The starting design is a nanobody (VHH) against Ypar14, a super integron cassette protein from Pseudomonadota. It lies across the target's strands and neighbouring loops, using mainly CDR2, CDR3 and some framework. All structures and outcomes here are computed predictions, plausible but untested by experiment.

Target sequence: MLVWDETDVLTVLEVIPKTERDGIWHLYEVEKDGIKLVIHIYQYDGDVRFELINTINNATIFSMSILDCDGVLRKKDTTGEYLQFAPAKCFSHRYDGETTIPYGVRVMVNPSISIELYR

Starting nanobody: DVQLVESGGGLVQAGGSLRLSCAASGFTFSNYLMYWGRQAPGKGREWVSDIFRDGLLTYYASSVKGRFTISRDNAKNTLYLQMNNLKPEDTALYYCVKMNMYAGPDAPDVWGQGTQVTVSS

A model of the two together, with the target as the first chain:
């Protein structure tokens, strides 16, 4: 089960998700500068999918998944405001929702959409 | 025009099985996440199961997990739902649905006409 606060994701991505009525999945779509970022979160399965789509021809230019994602954390610092997604087995224990995620996937949408593998 | 034509519904005894099919046309089927929805008598529409474009990732509502299997054949533009160990509460109109990922958060998904599944006790 994913450890996250939906408000954090809303705050960073600045979009209201499409959601399944029981909260099984959340779908976020952010469009900027001819690119659409799609994030699909299956919180009870712990799975997160990312896609970048060219909005002119609707082609997927990048996709990845984190299976058994431990959590998502909002961060704000001098580089900007972003989300950190914990990779599979990032922690040896259940994620507490507060500990800094030491490596993984970073996502931001301001000033532009970016996805970064960081350490 | 997007067309989604469901088939394979019917009347079945509890504990029985059915296989639903959905023939898709009017779009590049292999580019889209597809799902099954259903609507029981007197209830709202509910999501049942989805499958990602390449068929490798599948997800299920808790009420059907372990009993239903979603699959797709992109060469035939066809979506499937194998339903095993059917229960009376599975009685519903089952819809093939193309998820809308391009027209913004409020734009509706495209639903077929549905196929009726009736499970007798």
């Amino acid at each position: 089960m994913l450890v996250w606060d939906e408000t954090d994701v809303l705050t960073v991505l600045e979009v209201i998700p499409k959601t399944e009525r029981d909260g099984i999945w959340h779908l976020y779509e952010v469009e900027k500068d001819g690119i659409k970022l799609v994030i699909h979160i299956y919180q009870y399965d712990g799975d997160v999918r990312f896609e970048l789509i060219n909005t002119i021809n609707n082609a997927t230019i990048f996709s990845m998944s984190i299976l058994d994602c431990d959590g998502v954390l909002r961060k704000k610092d001098t580089t900007g405001e972003y989300l950190q997604f914990a990779p599979a087995k990032c922690f040896s224990h259940r994620y507490d929702g507060e500990t800094t995620i030491p490596y993984g996937v970073r996502v931001m949408v301001n000033p532009s959409i970016s996805i970064e593998l960081y350490r | 025009d997007v067309q989604l034509v469901e088939s394979g519904g019917g009347l079945v005894q509890a504990g029985g099985s059915l296989r639903l099919s959905c023939a898709a046309s009017g779009f590049t089927f292999s580019n889209y996440l597809m799902y099954w929805g259903r609507q029981a008598p007197g209830k709202g529409r509910e999501w049942v199961s989805d499958i990602f474009r390449d068929g490798l990732l599948t997800y299920y509502a808790s009420s059907v997990k372990g009993r239903f299997t979603i699959s797709r054949d992109n060469a035939k533009n066809t979506l499937y739902l194998q339903m095993n160990n059917l229960k009376p509460e599975d009685t519903a109109l089952y819809y093939c649905v193309k998820m809308n990922m391009y027209a913004g958060p409020d734009a509706p998904d495209v639903w077929g006409q549905g196929t009726q599944v009736t499970v007798s006790s």

Numbering runs sequentially along each chain and follows no antibody scheme. In CDR2, binder D50, F52 and Y59 surround target Y42, while L57 rests against target R49 and L67. In CDR3, M99 meets target W25, and the backbone of residues 100 to 102 hydrogen-bonds to target K18 and K36. Framework W47 covers target E20, I24 and W25. Binder R53, K65 and D109 form salt bridges with target E51, D45 and K18, respectively.

Every mutation is in the binder, and each mutant is built on and compared with the template, meaning the best design so far.

## Mutant 1

With R53→S and D109→K, the nanobody is predicted to bind far worse. Serine cannot replace the arginine's salt bridge to target E51, and lysine puts a positive charge where aspartate paired with target K18. No reliable pose emerges, so lost charge pairing is an inferred cause.

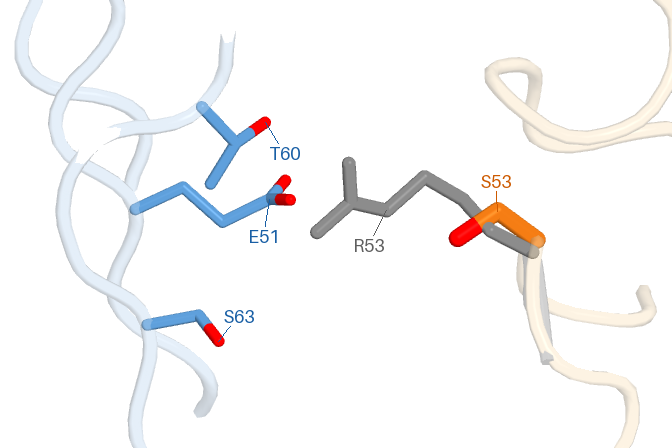
R53→S overlaid on the template's pose near target E51, T60 and S63, with the old side chain gray, the new one orange and target residues blue. Throughout, dashed lines are the polar contacts of just the one model drawn; the text follows the consensus of the predictions, so the two can differ.

## Mutant 2

D50→L plus M99→V gives a much poorer predicted binder, with no dependable placement. Leucine cannot make the aspartate's hydrogen bond to target Y42, and valine has less reach than the methionine lying against target W25. Either could be responsible.

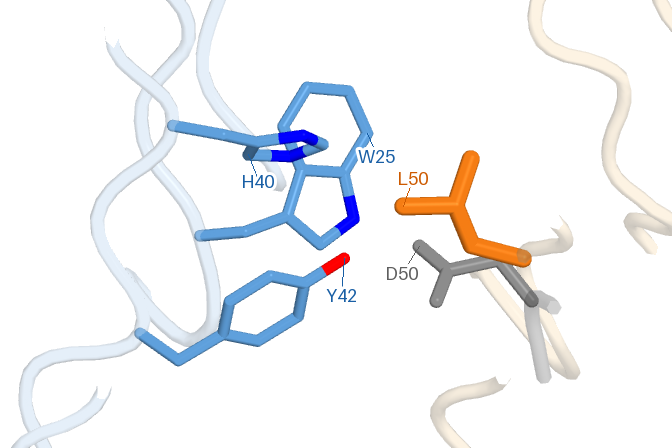
D50→L beside target W25, H40 and Y42.

## Mutant 3

F52→K and M101→Y make the modelled interface deteriorate sharply. The template's F52 ring fits against target H40, Y42 and R49, where lysine would bring like charge toward the arginine. Tyrosine may also be awkward beside target V38, but the pose is too uncertain to tell.

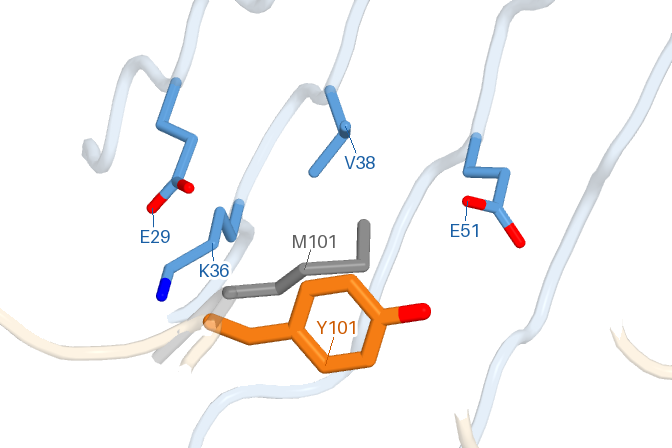
M101→Y overlaid on the template's pose, with target E29, K36, V38 and E51.

## Mutant 4

The pair Y59→S and N100→T is predicted to bind much worse and finds no settled position. Binder Y59 lies against target Y42, D45 and D47 and hydrogen-bonds to D47, a span serine cannot cover. Since N100 bonds to target K18 through backbone, the missing ring is the likelier cause, though it is not isolated.

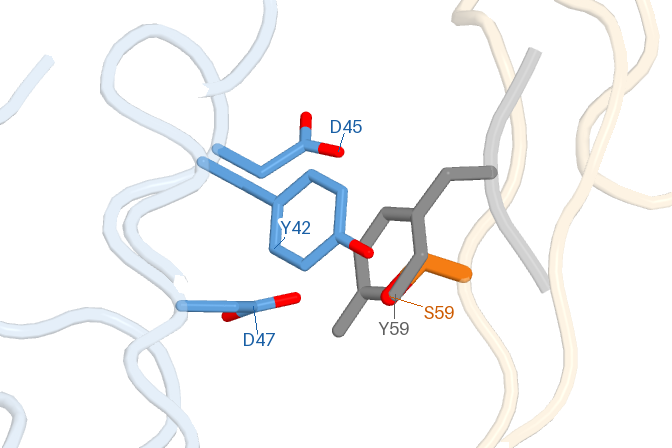
Y59→S facing target Y42, D45 and D47.

## Mutant 5

Combining N100→W with M101→R yields a far poorer predicted binder. The original residues make backbone hydrogen bonds to target K18 and K36. Two larger side chains might push this stretch of CDR3 out of register, although there is no trustworthy pose to confirm it.

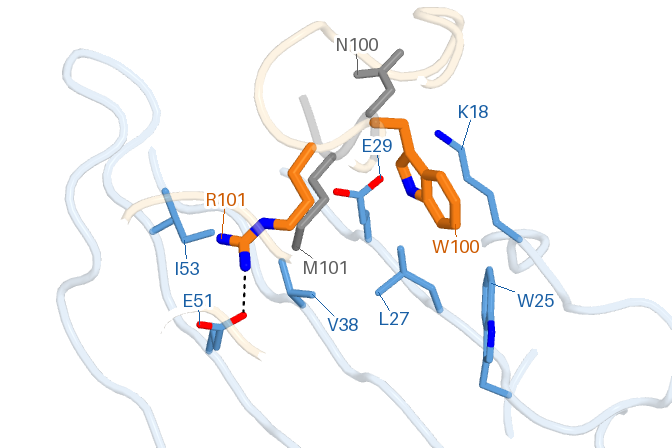
N100→W and M101→R among target K18, W25, E29, V38 and E51.

## Mutant 6

After Y59→V and M101→D, the modelled interface deteriorates badly, leaving the docking unresolved. Valine lacks both the ring that meets target Y42 and the hydroxyl for target D47. Aspartate, meanwhile, offers a short, charged group where methionine touched the hydrophobic target V38.

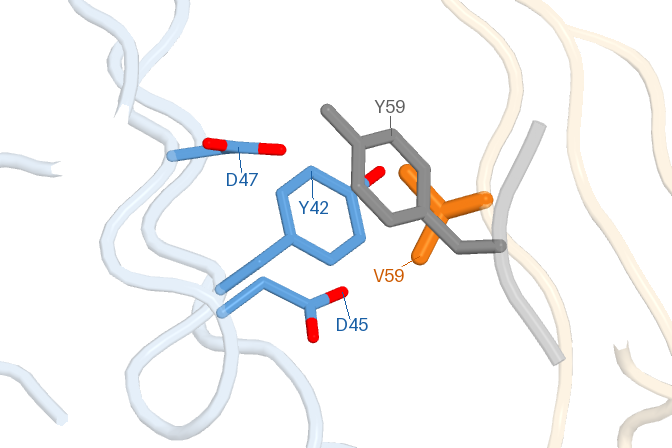
Y59→V next to target Y42, D45 and D47.

## Mutant 7

L33→V together with D50→V is predicted to bind far worse, and its placement is unclear. Binder L33 only grazes target H40 and Y42, whereas D50 hydrogen-bonds to that tyrosine. Suspicion therefore falls more on losing the polar group at 50.

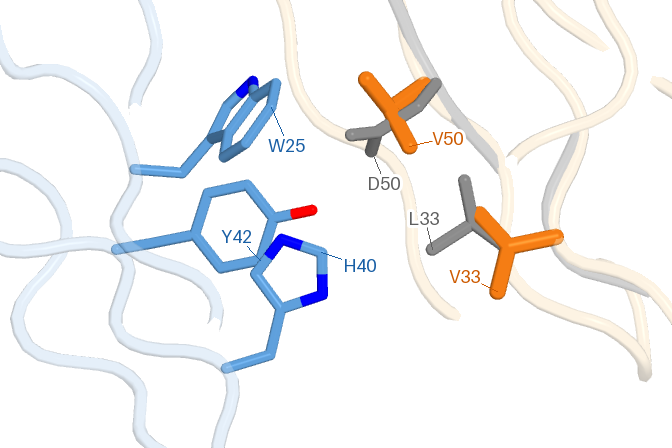
L33→V and D50→V superposed on the template's pose by target W25, H40 and Y42.

## Mutant 8

With M101→E and P105→L, predicted binding is about the same, so the template stays. Glutamate gives up the contacts with target K36 and V38 and sits near the like-charged target E51. Leucine brushes target E29, where proline brushed target K18. These contacts do not explain why the pair is tolerated.

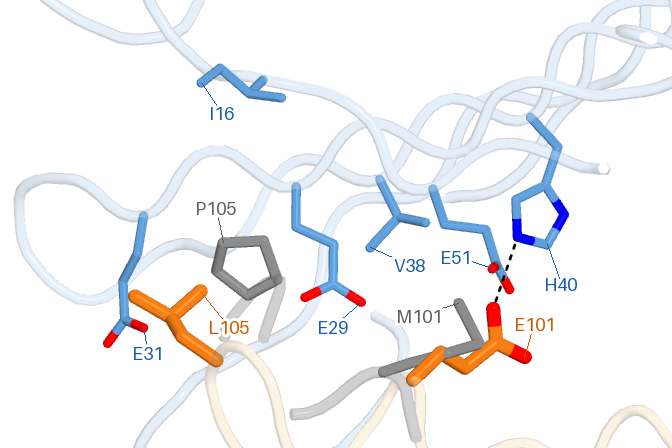
M101→E and P105→L with target E29, E31, V38, H40 and E51.

## Mutant 9

L57→D and D109→K produce a much poorer predicted binder, without a convincing pose. Aspartate could in principle pair with target R49, but it removes the hydrophobic surface facing target L67. The charge reversal opposite target K18 recurs from mutant 1 and could account for the loss by itself.

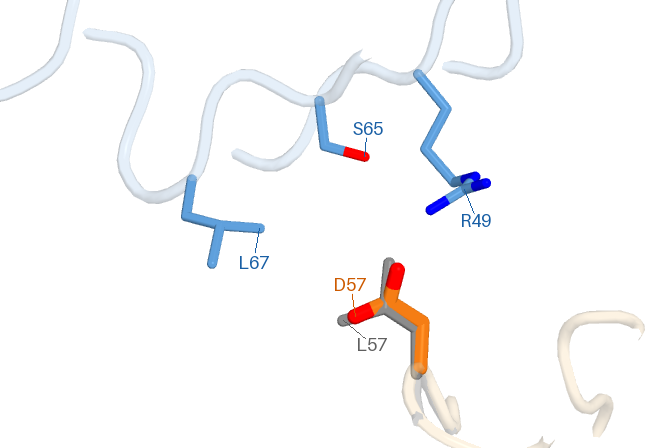
L57→D laid onto the template's pose near target R49, S65 and L67.

## Mutant 10

When D50→Y accompanies Y59→F, the modelled interface deteriorates severely and no clear pose remains. Tyrosine at 50 probably crowds target Y42. Phenylalanine keeps the ring at 59 but lacks the hydroxyl for bonding to target D47.

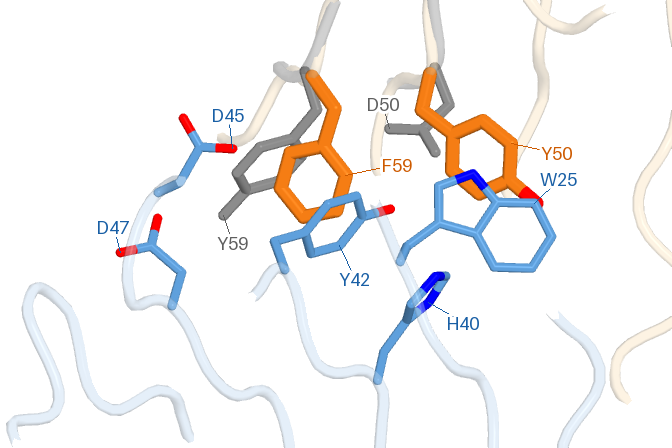
D50→Y and Y59→F overlaid on the template's pose around target H40, Y42, D45 and D47.

## Mutant 11

M99→Y with D106→N is predicted to bind better, and both mutations enter the template. Where methionine touched target W25, tyrosine lies against target L27 and H40 and hydrogen-bonds to target E29. This mixed patch seems to suit a ring with a polar tip.

Elsewhere, binder S62 gains a hydrogen bond to target D22, while K65 loses its salt bridge to target D45. Position 106 has no persistent target contact before or after, so Y99 is the more plausible contributor, but an effect of N106 on loop shape cannot be excluded.

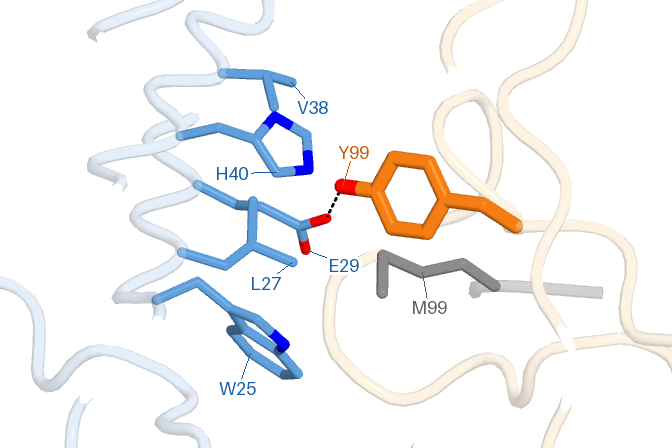
M99→Y among target W25, L27, E29, V38 and H40.

## Mutant 12

On the new template, Y99→F and Y102→V give a far poorer predicted binder that cannot be placed reliably. Phenylalanine removes the hydroxyl that bonds to target E29, and valine removes the ring resting on target I53 and N58. The hydroxyl's own worth therefore remains unresolved.

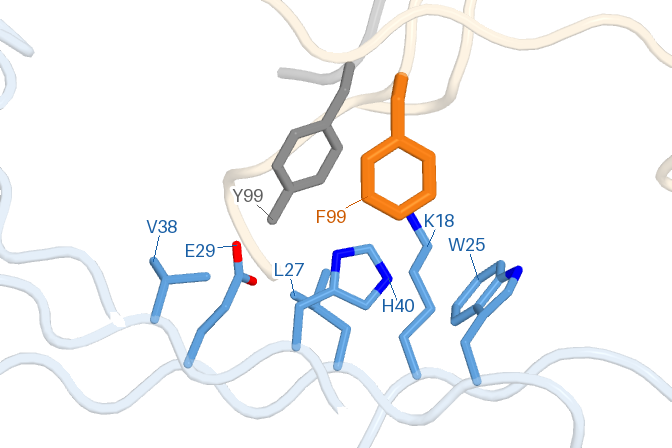
Y99→F near target L27, E29, V38 and H40.

## Mutant 13

Introducing D50→R and F52→T makes the modelled interface deteriorate drastically. Both original residues contact target Y42, and F52 also meets target R49. A long cation and a small polar residue probably dismantle this cluster, though the new arrangement is undetermined.

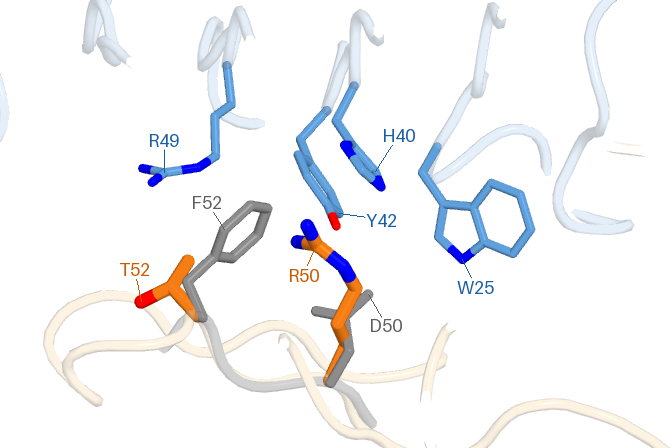
D50→R and F52→T superposed on the template's pose, with target W25, H40, Y42 and R49.

## Mutant 14

Carrying D50→G and M101→Q, the nanobody is predicted to bind much worse and lacks a credible pose. Glycine leaves no side chain to bond with target Y42. Glutamine is about as long as methionine but more polar, perhaps a poorer match for target I53, which M101 touches in this template.

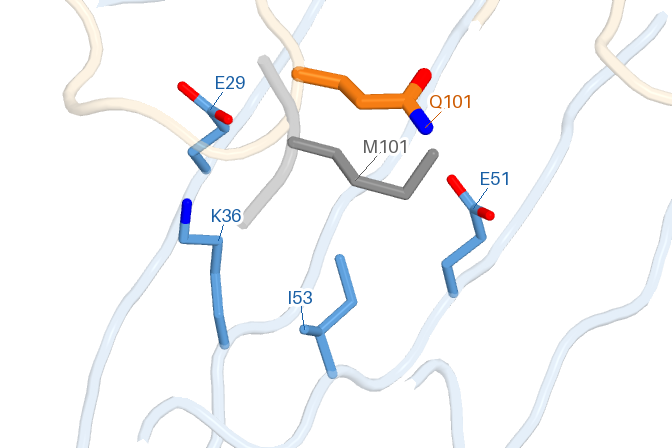
M101→Q beside target E29, K36, E51 and I53.

## Mutant 15

Y99→V plus M101→R is a far poorer predicted binder, with uncertain docking. Valine cannot reproduce the tyrosine's bond to target E29 and offers less surface to target L27 and H40. Arginine may also be unwelcome near target K36.

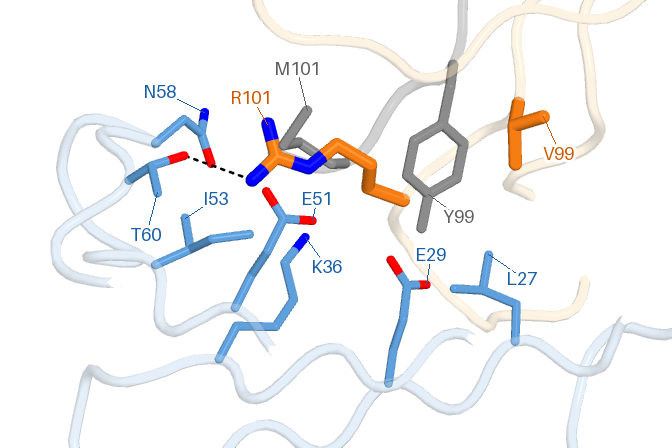
Y99→V and M101→R with target L27, E29, K36, E51 and I53.

## Mutant 16

With Y99→R and M101→W, the modelled interface deteriorates greatly, although here the new contacts can be read. Tryptophan keeps the backbone bond to target K36 and spreads over target V38, H40, E51 and I53. Arginine hydrogen-bonds to target H40 but loses the tyrosine's packing and its bond to target E29. Binder S62 also lets go of target D22. Broader contact at 101 apparently fails to offset these losses.

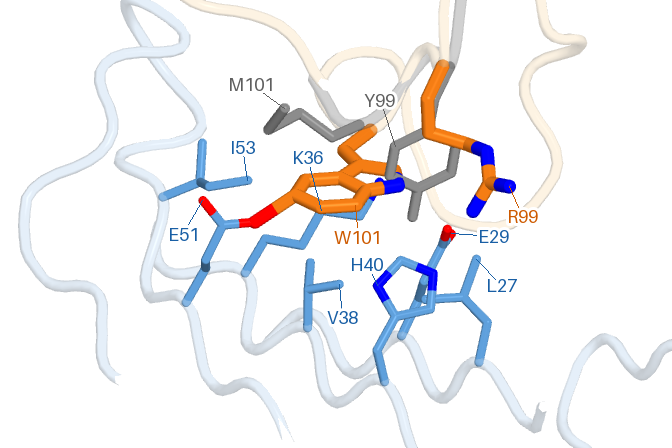
Y99→R and M101→W against target L27, E29, K36, V38, H40 and I53.

## Mutant 17

R53→H and P105→S make a better predicted binder, and both are carried forward. In the template, R53 no longer pairs with target E51: it hydrogen-bonds to target S63 and sits close to the positive target R49. The smaller, mostly neutral histidine only skims that arginine, plausibly easing repulsion.

Serine at 105 remains peripheral, lightly touching target E29, E31 and K36, while binder Y102 gains contact with target A59. Removing proline may let CDR3 settle differently, but the two mutations' effects cannot be separated.

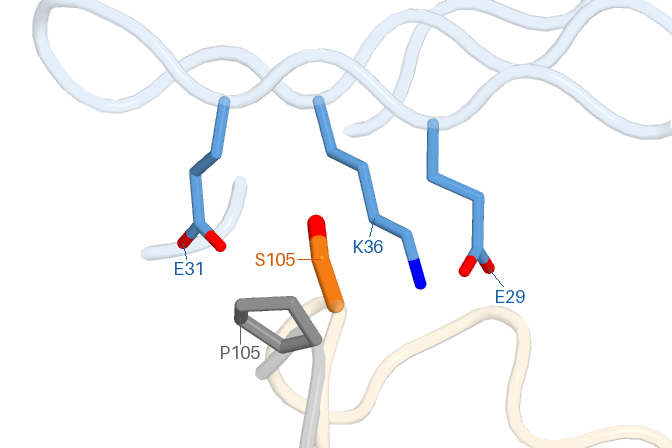
P105→S near target E29, E31 and K36.

## Mutant 18

Y59→F paired with N100→E is predicted to bind far worse, with no well-defined pose. As in mutant 10, the hydroxyl serving target D47 disappears. Glutamate could also disturb the loop where N100 now makes a backbone bond to target K36.

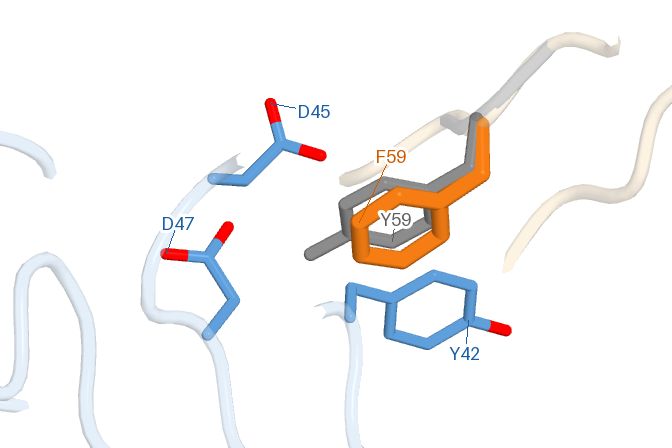
Y59→F laid onto the template's pose beside target Y42, D45 and D47.

## Mutant 19

D50→E and S105→N give a poorer predicted binder, so neither is kept. Glutamate preserves the hydrogen bond and packing with target Y42, which may be why the setback is milder than in the other mutants altering D50. Asparagine makes only glancing contact with target E29 and K36, and binder Y102 loses target A59. Either longer side chain could have shifted the fit.

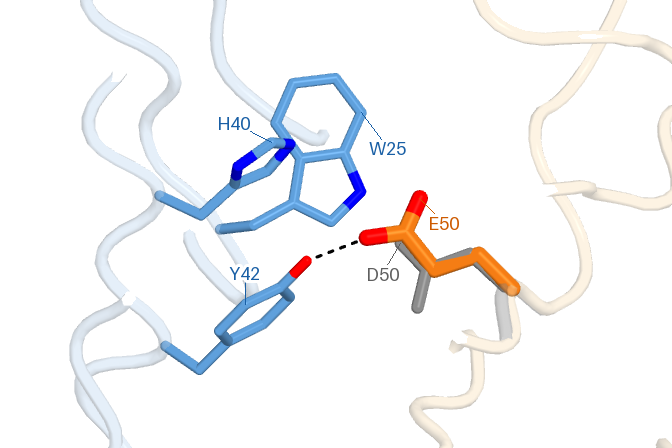
D50→E alongside target W25, H40 and Y42.

## What the target wants

The best design is mutant 17, which carries R53→H, M99→Y, P105→S and D106→N. It is predicted to bind far better than the start, and its interface is modelled with confidence.

Final sequence: DVQLVESGGGLVQAGGSLRLSCAASGFTFSNYLMYWGRQAPGKGREWVSDIFHDGLLTYYASSVKGRFTISRDNAKNTLYLQMNNLKPEDTALYYCVKYNMYAGSNAPDVWGQGTQVTVSS

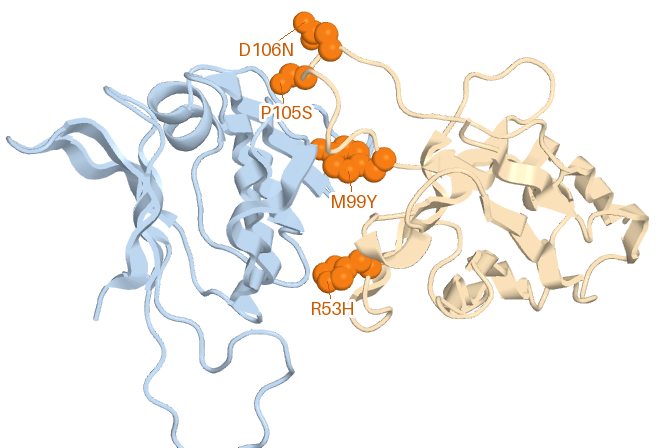
The final complex, with the target pale blue, the binder pale orange and side chains that differ from the start as orange spheres.

The predictions favor a short acid at binder position 50, an aromatic ring at 52 and tyrosine at 59, all gathered around target Y42, with Y59 also bonding to target D47. Hydrophobic W47 and L57 flank this binder cluster, though W47 is never varied.

In CDR3, they favor tyrosine at 99 to cover target L27, V38 and H40 and reach target E29. Binder Y102 lies on target I53, N58 and A59 and bonds to target T60, while residues 100, 101 and 103 hold target K36 through backbone hydrogen bonds. Methionine is a reasonable choice at 101, though one glutamate mutant is tolerated. Binder positions 53, 105 and 106 end up with little target contact and appear to have more freedom.

Because the mutations come in pairs, rules for single positions remain inferences. With that caution, the predictions argue against removing the acid at 50, stripping the interface aromatics of their rings or hydroxyls, and placing positive charge beside target R49 or K18.